# Design review: a minibinder against a cytidylate kinase-like protein

The starting design was a helical minibinder of 71 residues, set against a largely helical surface of a cytidylate kinase-like family protein from an Acidobacteriota bacterium. All structures and binding effects here were computed, not measured.

Target sequence: MKARTTVTIARRMGSGGSYVGQGIARRLGLKYIDREVLHLCAESLGVDASALEQNRERVSSFWEKLFGGLTFGPPETTYAPPPLRNYTDKELFERQVEILRQIAAHEDCVIVGYGGAYVLPRHPRMVNFYFHAPLEFRVRRIMELYKINDRERARQLIASSDEMRQRYFKQMIGRDWACADNYHLCVDTSMLPLPELIDRLVHFIGRRLGAKQES

Starting binder: MTFKEFREKIKPVLRKVRKKYKGDKRLESLIDSFESEKNDYKALYYFVKFMFLLIVKDDELSDEVTSILEQ

The two are predicted to dock like this:
Amino acid sequence: MKARTTVTIARRMGSGGSYVGQGIARRLGLKYIDREVLHLCAESLGVDASALEQNRERVSSFWEKLFGGLTFGPPETTYAPPPLRNYTDKELFERQVEILRQIAAHEDCVIVGYGGAYVLPRHPRMVNFYFHAPLEFRVRRIMELYKINDRERARQLIASSDEMRQRYFKQMIGRDWACADNYHLCVDTSMLPLPELIDRLVHFIGRRLGAKQES
Amino acid sequence: MTFKEFREKIKPVLRKVRKKYKGDKRLESLIDSFESEKNDYKALYYFVKFMFLLIVKDDELSDEVTSILEQ
């Protein structure tokens, strides 16, 4: 079995984490997996769990073909995955973990979202990031991304989203989501233009995994 | 295959689903959202929800969609 590469990204809302994650995936030939989308997929399974269990083979085939067979265009500065509901149900969490483990076992991937670094078995080819940025930077990005004209509304959305992610991570993983000790590298994404940041992180990953980079 | 290419290739199957399940408001709403959404990642979200409903309802059509992903 080929040794797989896994990059995980936890991020504050509005930090550009999805944009950066997609750029890393494109540059390194990894499959991009947004954990908020995966959470909704697991929620969909939970709604019709017994019927989907009867269709397990088709569901597994769908996952393999979806994540193994599709590529997306260049990173979009305006891309935003749909918001995910808060979830505290242990059964839904376990379904999410099973899907993610299946994908990561068969694909080199970038995983953006809750607890990716902790729900997979630790291995030498895993690189775990946490992305943050000053609030005003994130507010501007969210206003543009969601077409929000009210700055205070954007602030409230960010605060609510980050609080829900922190509570979810604490409840399901048992750790402080924003603690630097959880990650290999914590990055303020406002410090460089996002394309240049992607270049630097691709280099970091290559050095971490033993790939030689010439500067 | 790019997701944009996939969106074009799946259109005949989506027409089959609309015809066979006319009046199923959940399927119709998800297909409408998928087809009208210009952002590929948002469209993927609607597609995934659609596929879970289709897998439960129709073996042949769900297999047809999955086979397009293999191309």
């Amino acid at each position: 079995m080929k040794a797989r590469t896994t990059v995980t990204i936890a991020r504050r809302m509005g930090s550009g984490g999805s944009y950066v994650g997609q750029g890393i995936a494109r540059r390194l030939g990894l499959k991009y997996i947004d954990r908020e989308v995966l959470h909704l997929c697991a929620e969909s399974l939970g709604v019709d769990a017994s019927a989907l269990e009867q269709n397990r083979e088709r569901v597994s085939s769908f996952w393999e073909k979806l994540f193994g067979g599709l590529t997306f265009g260049p990173p979009e500065t305006t891309y935003a995955p749909p918001p995910l509901r808060n979830y505290t149900d242990k059964e839904l969490f376990e379904r999410q973990v099973e899907i993610l483990r299946q994908i990561a076992a068969h694909e080199d991937c970038v995983i953006v979202g809750y607890g990716g670094a902790y729900v997979l078995p630790r291995h030498p080819r895993m690189v775990n990031f946490y992305f943050h940025a000053p609030l005003e930077f994130r507010v501007r990005r969210i206003m543009e991304l969601y077409k929000i004209n009210d700055r205070e509304r954007a602030r409230q959305l960010i605060a609510s989203s980050d609080e829900m992610r922190q509570r979810y991570f604490k409840q399901m993983i048992g750790r402080d989501w924003a603690c630097a000790d959880n990650y290999h590298l914590c990055v303020d994404t406002s410090m460089l233009p996002l394309p240049e940041l992607i270049d630097r992180l691709v280099h970091f990953i290559g050095r971490r995994l033993g790939a030689k980079q010439e500067s | 295959m790019t997701f944009k290419e996939f969106r074009e290739k799946i259109k005949p199957v989506l027409r089959k689903v609309r015809k066979k399940y006319k009046g199923d408001k959940r399927l119709e709403s998800l297909i409408d959202s998928f087809e009208s959404e210009k952002n590929d990642y948002k469209a993927l979200y609607y597609f995934v929800k659609f596929m879970f409903l289709l897998i439960v309802k129709d073996d042949e059509l769900s297999d047809e969609v999955t086979s397009i992903l293999e191309q």

Binder helix 3 supplied much of the interface, with F47, V48, M51, F52 and I55 covering a hydrophobic patch around target F62 and W63. Helix 4 added L69 to that patch and paired D59, D63 and E70 with target R58 and K65. The binder's N-terminus lay along target G69 to F72, forming backbone hydrogen bonds.

Each candidate was made from the working design, meaning the best sequence up to that point.

## 1. D63E+L69K+E70Q

In binder helix 4, D63 and E70 formed salt bridges with target R58 and K65 respectively, while L69 rested against target F62, K65, L66 and L70. The sequence containing these replacements was predicted to bind far more loosely. It could not be placed reliably on the target. A charge in a hydrophobic site and a lost salt bridge were both plausible causes.

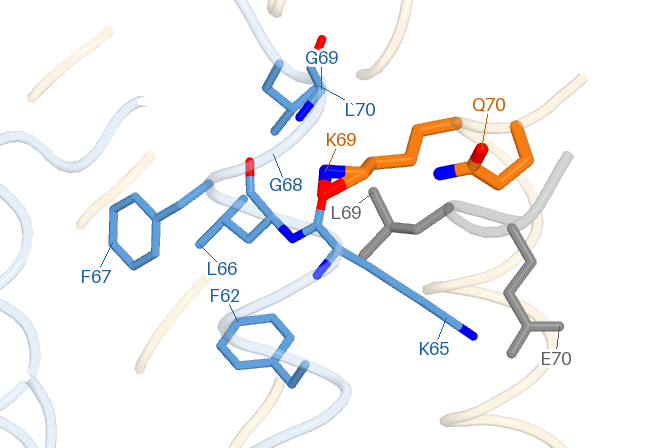
L69K+E70Q near target F62, K65, L66 and L70, with old side chains gray, new ones orange and target residues blue. Here and below, any dashes link polar atoms that lie close in one sampled model; the text counts only contacts that most of the models share.

## 2. F52L

Binder F52, in helix 3, touched target S44, L45 and W63. The binder bearing F52L was modelled to engage about as tightly as the working design, which stayed unchanged. Leucine kept those contacts and added target L52 and V59, suggesting that an aromatic ring was unnecessary here.

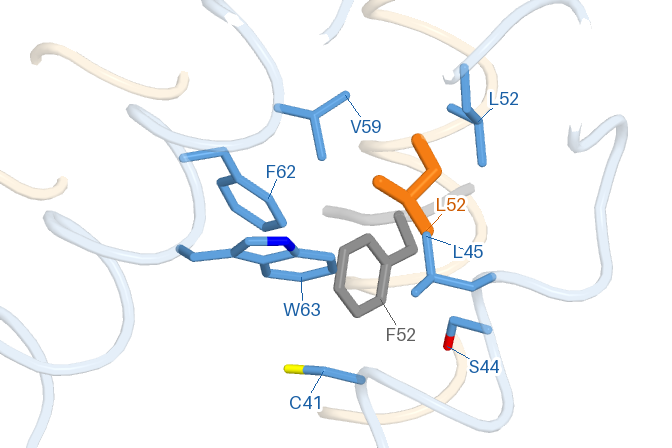
F52L among target S44, L45, L52, V59 and W63.

## 3. I55Q+D63Q+E70D

Binder I55, in helix 3, lay against target N55, R58, V59 and F62, while D63 and E70 paired with target R58 and K65. This candidate was predicted to underperform the working design. No dependable binding arrangement emerged. Lost hydrophobic packing, a neutralized charge or a shorter acid could each have contributed.

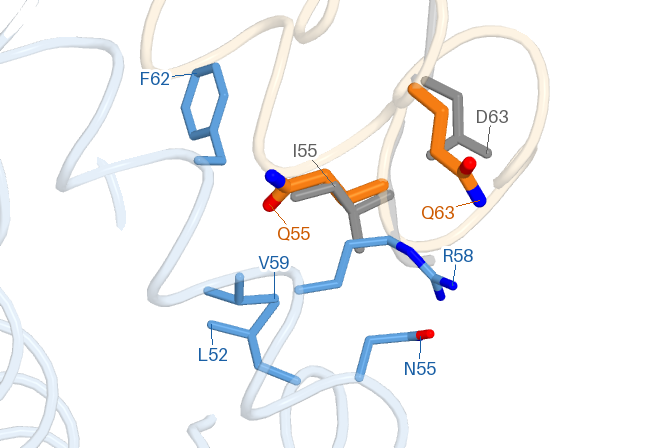
I55Q+D63Q beside target N55, R58, V59 and F62.

## 4. E28D+N39E+M51I

Binder E28, in helix 2, had no stable target contact, loop residue N39 touched target Y79, and M51 in helix 3 met target F62. Predicted binding was likely worse than the working design's. Binder E39 only grazed target T78, while I51 still met target F62. The lost loop contact or isoleucine's different shape may have mattered.

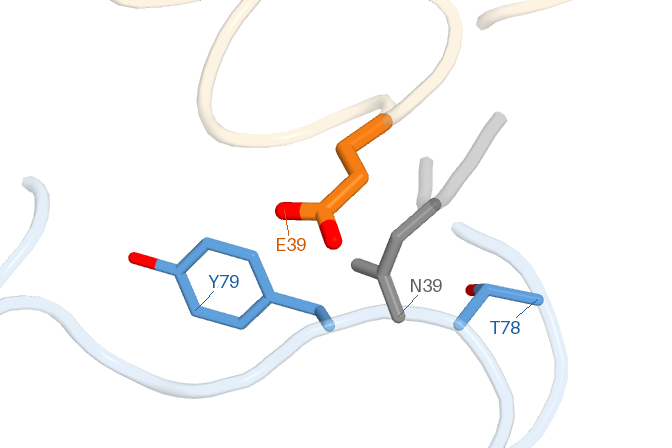
N39E near target T78 and Y79.

## 5. Y45A

Binder Y45, in helix 3, leaned on target L40. The sequence containing Y45A bound with essentially unchanged predicted tightness and was not kept. Alanine still reached target L40, and binder Y41 gained a hydrogen bond to target D34. The large ring at position 45 appeared dispensable.

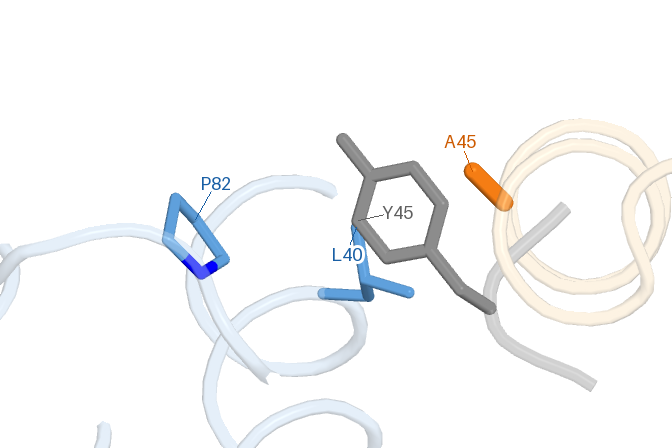
Y45A with target L40 and P82.

## 6. Y45H+F52L+T66F

Binder Y45 touched target L40, F52 met target S44, L45 and W63, and T66 in helix 4 touched target K65. The binder bearing all three replacements was predicted to engage more tightly and became the working design.

Binder H45 kept its contact, L52 additionally reached target L52, V59 and F62, and F66 added target F62. Binder Y41 left target F72 and hydrogen-bonded to target D34. Since F52L alone had been neutral, extra hydrophobic cover from F66 was a plausible explanation, though no candidate isolated it.

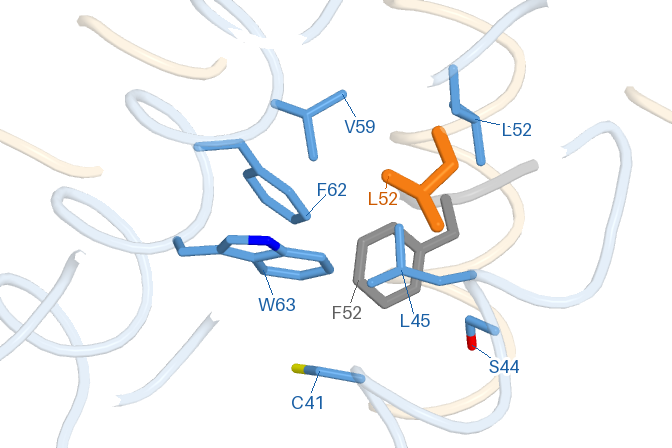
F52L facing target L45, L52, V59, F62 and W63.

## 7. F3M+Y41Q+L44I

Binder F3, in helix 1, touched target L70 and F72. In helix 3, Y41 hydrogen-bonded to target D34 and lay against target E36, V37 and L40, while L44 met target V37 and F72. The candidate fell far short of the working design in predicted binding. Binder M3 and Q41 only brushed the target's loop, and I44 had no stable contact, suggesting that this end of the interface had lost its support.

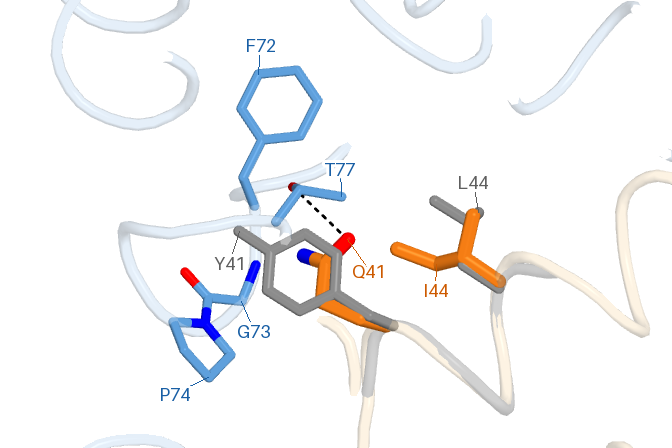
Y41Q+L44I near target F72, G73 and P74, with the old binder laid onto the new pose.

## 8. H45L+L52F+F66E

Binder H45 touched target L40, L52 filled the patch around target V59 and W63, and F66 covered target F62 and K65. Computed binding was likely far worse than the working design's. Binder E66 formed a salt bridge with target K65, but F52 missed target S44 and V59, and Y41 lost its hydrogen bond. A carboxylate beside target F62 may have cost more than the new charge pair returned, although the replacements were not separated.

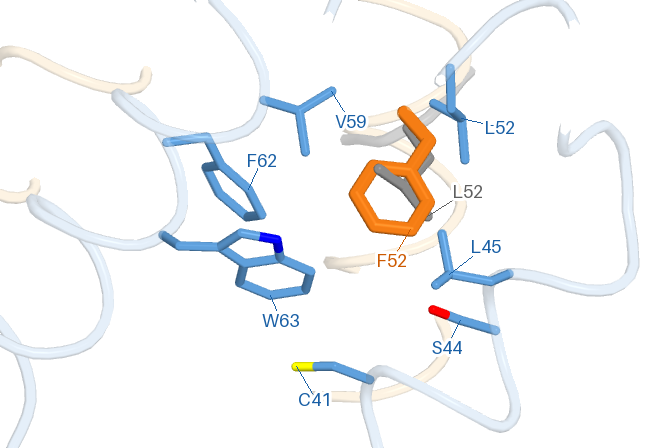
L52F among target L45, L52, F62 and W63.

## 9. Y41I

Binder Y41 hydrogen-bonded to target D34 and packed against target E36, V37 and L40. The sequence containing Y41I was predicted to bind far more loosely. Isoleucine retained only target E36 and L40. This single replacement showed that the position mattered, probably because tyrosine combined a long, flat ring with a hydroxyl able to reach target D34.

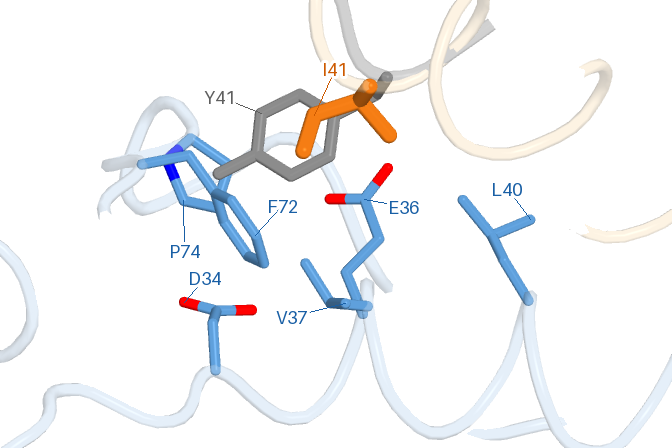
Y41I beside target D34, E36, V37 and L40.

## 10. K4Y+L52I+D59E

Binder K4, in helix 1, had no lasting contact, L52 sat in the hydrophobic patch, and D59 in helix 4 paired with target R58. The binder bearing these replacements was modelled to engage far less tightly than the working design. Binder Y4 found no partner and E59 preserved the pairing, but I52 lost target L45, L52 and F62. Branching close to the backbone may have suited position 52 poorly.

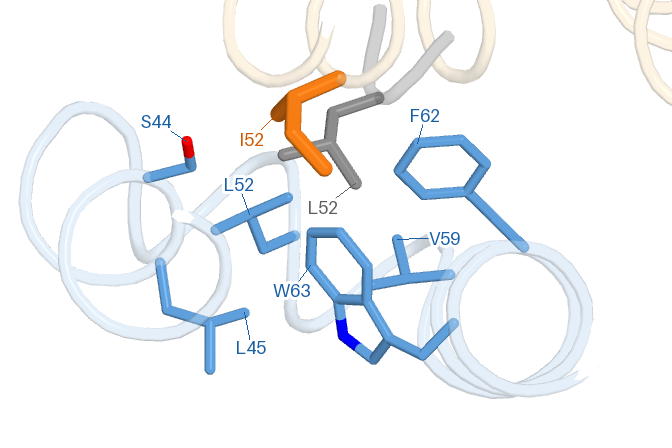
L52I near target S44, V59 and W63.

## 11. Y41W+L44M+L52G

Along binder helix 3, Y41 bonded to target D34, L44 touched target V37 and F72, and L52 occupied the hydrophobic patch. This candidate was predicted to underperform the working design by a wide margin. Binder W41 shifted toward target Y32 and Y79 without the hydrogen bond, M44 met target L66 and F72, and G52 made only glancing contact. Glycine probably left a cavity and may have destabilized the helix, but its share of the loss was unknown.

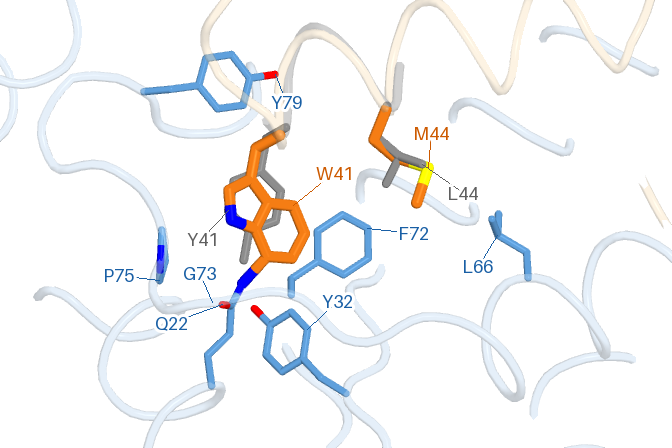
Y41W+L44M near target Y32, L66, F72 and Y79, with the old binder laid onto the new pose.

## 12. V48I+V56A+D59E

In binder helix 3, V48 touched target C41, F62 and W63, and V56 touched target A51. Binder D59 paired with target R58. Predicted binding was likely better, and this candidate became the working design.

Binder I48 additionally reached target L40 and L66, A56 made little contact, and E59 kept the salt bridge. Binder H45 gained a hydrogen bond to target S44. Isoleucine's extra carbon may have filled spare hydrophobic space, though the gain belonged to the set as a whole.

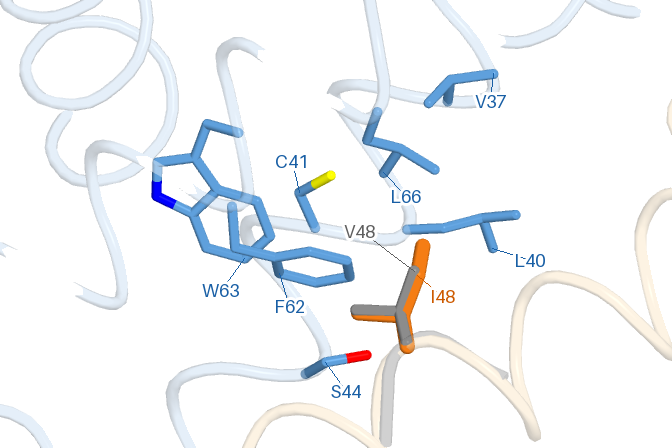
V48I among target L40, C41, F62, W63 and L66.

## 13. K49L

Binder K49, in helix 3, only skimmed target S44 and V47. The sequence containing K49L was expected to bind more loosely. Leucine packed against both residues, while binder H45 lost its hydrogen bond to target S44. Added packing thus brought no benefit, perhaps because this edge position suited a flexible, charged side chain.

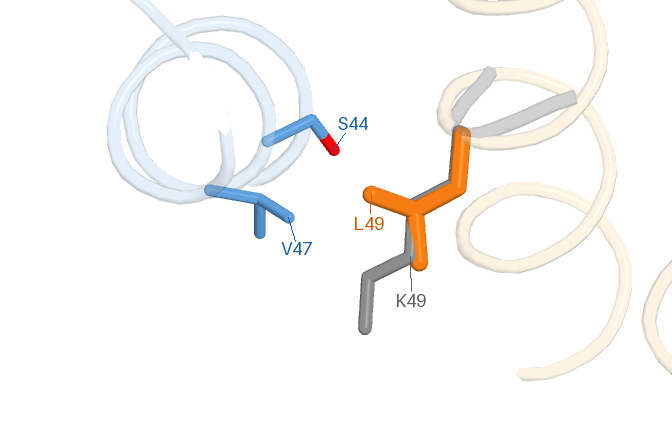
K49L beside target S44 and V47.

## 14. L27S+L52F+L69F

Binder L27, in helix 2, had no stable target contact, L52 lay around target V59 and W63, and L69 touched target F62, K65 and L70. The binder bearing these replacements was predicted to engage less tightly than the working design. Binder F69 added target L66, while F52 traded target V59 and W63 for F62. The larger rings may have crowded the interface, or S27 may have weakened the binder's own packing.

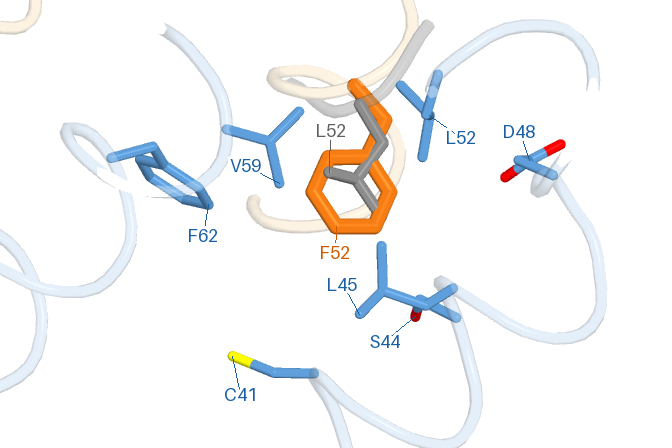
L52F near target S44, L45, L52 and F62.

## 15. Y41F+L52N+E70N

Binder Y41 bonded to target D34, L52 sat in the hydrophobic patch, and E70 paired with target K65. In the predictions, this candidate greatly underperformed the working design. Its position on the target was too uncertain to assign contacts. It removed a hydroxyl, a hydrophobic side chain and a charge together, and any of those losses could have mattered.

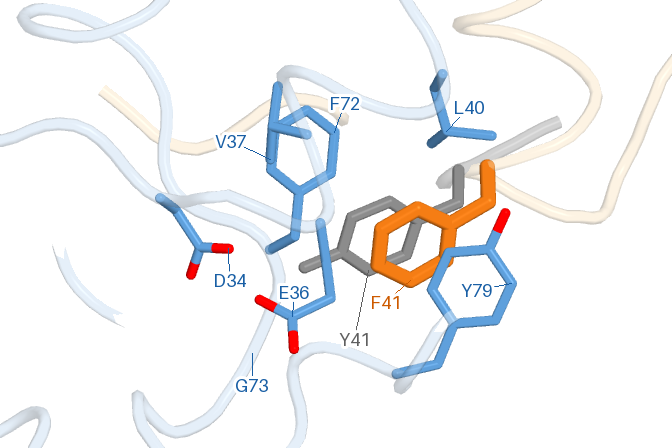
Y41F near target D34, E36, L40 and F72.

## 16. H45K

Binder H45 touched target L40 and hydrogen-bonded to target S44. Computed binding with H45K was likely equal to that of the working design, which kept histidine. Lysine retained the packing without the hydrogen bond, and binder R26 gained a salt bridge with target D48. The hydrogen bond therefore seemed dispensable, making it a doubtful explanation for the K49L result.

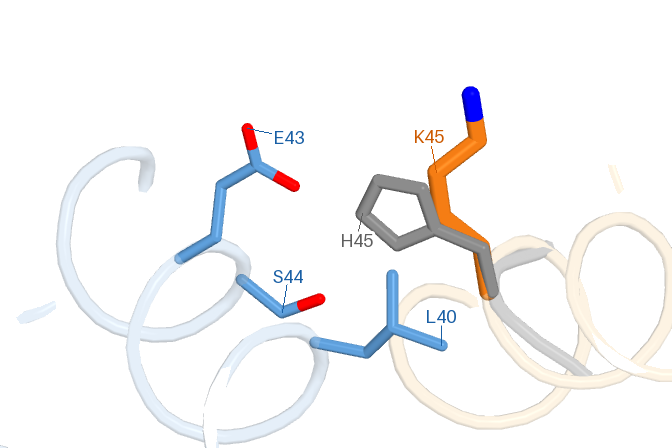
H45K beside target L40, E43 and S44.

## 17. S67D

Binder S67, in helix 4, made no persistent contact with the target. The sequence containing S67D was predicted to bind more tightly and became the working design. Aspartate had no stable partner either. Binder Y41 gained packing against target D34 and V37, while L44 lost target L40. These contacts did not clearly explain the gain; longer-range attraction to target R58 and K65 was one possibility.

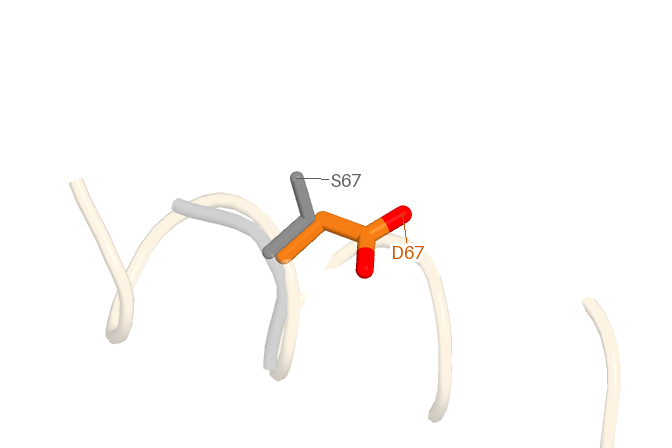
S67D, with no target residue close enough to be drawn.

## The final design and what the target favored

Final binder: MTFKEFREKIKPVLRKVRKKYKGDKRLESLIDSFESEKNDYKALHYFIKFMLLLIAKDEELSDEVFDILEQ

The best design overall was candidate 17, carrying Y45H+V48I+F52L+V56A+D59E+T66F+S67D. Its predicted binding was far better than the starting design's, and its interface was modelled with confidence.

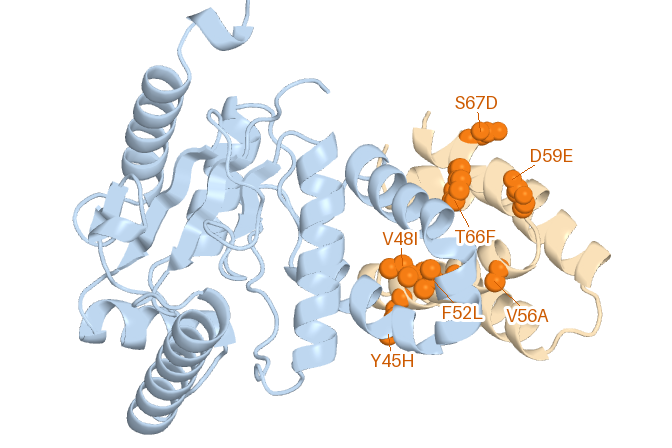
The final complex, with the target pale blue, the binder pale orange and side chains that differ from the start as orange spheres.

The predictions favored a hydrophobic face on binder helix 3, made of L44, F47, I48, M51, L52 and I55, over the surface around target F62 and W63. Binder F66 and L69 extended that face, and the N-terminus held the target's loop. At binder position 52, leucine and phenylalanine were comparable when tested alone, whereas isoleucine, glycine and asparagine appeared only in combinations predicted to be much weaker.

The clearest single preference was tyrosine at binder position 41, within hydrogen-bonding reach of target D34. Position 45 tolerated alanine, histidine and lysine, while position 49 favored lysine over leucine. On helix 4, the favored design placed acidic E59, D63 and E70 opposite target R58 and K65, with D67 helping despite having no steady contact.

The predictions argued against isoleucine at binder position 41 and against assuming that more contacts meant tighter binding. More tentatively, because the evidence came from combined replacements, they disfavored polar or charged residues at binder positions 52, 55, 66 and 69, and the removal of acids from helix 4.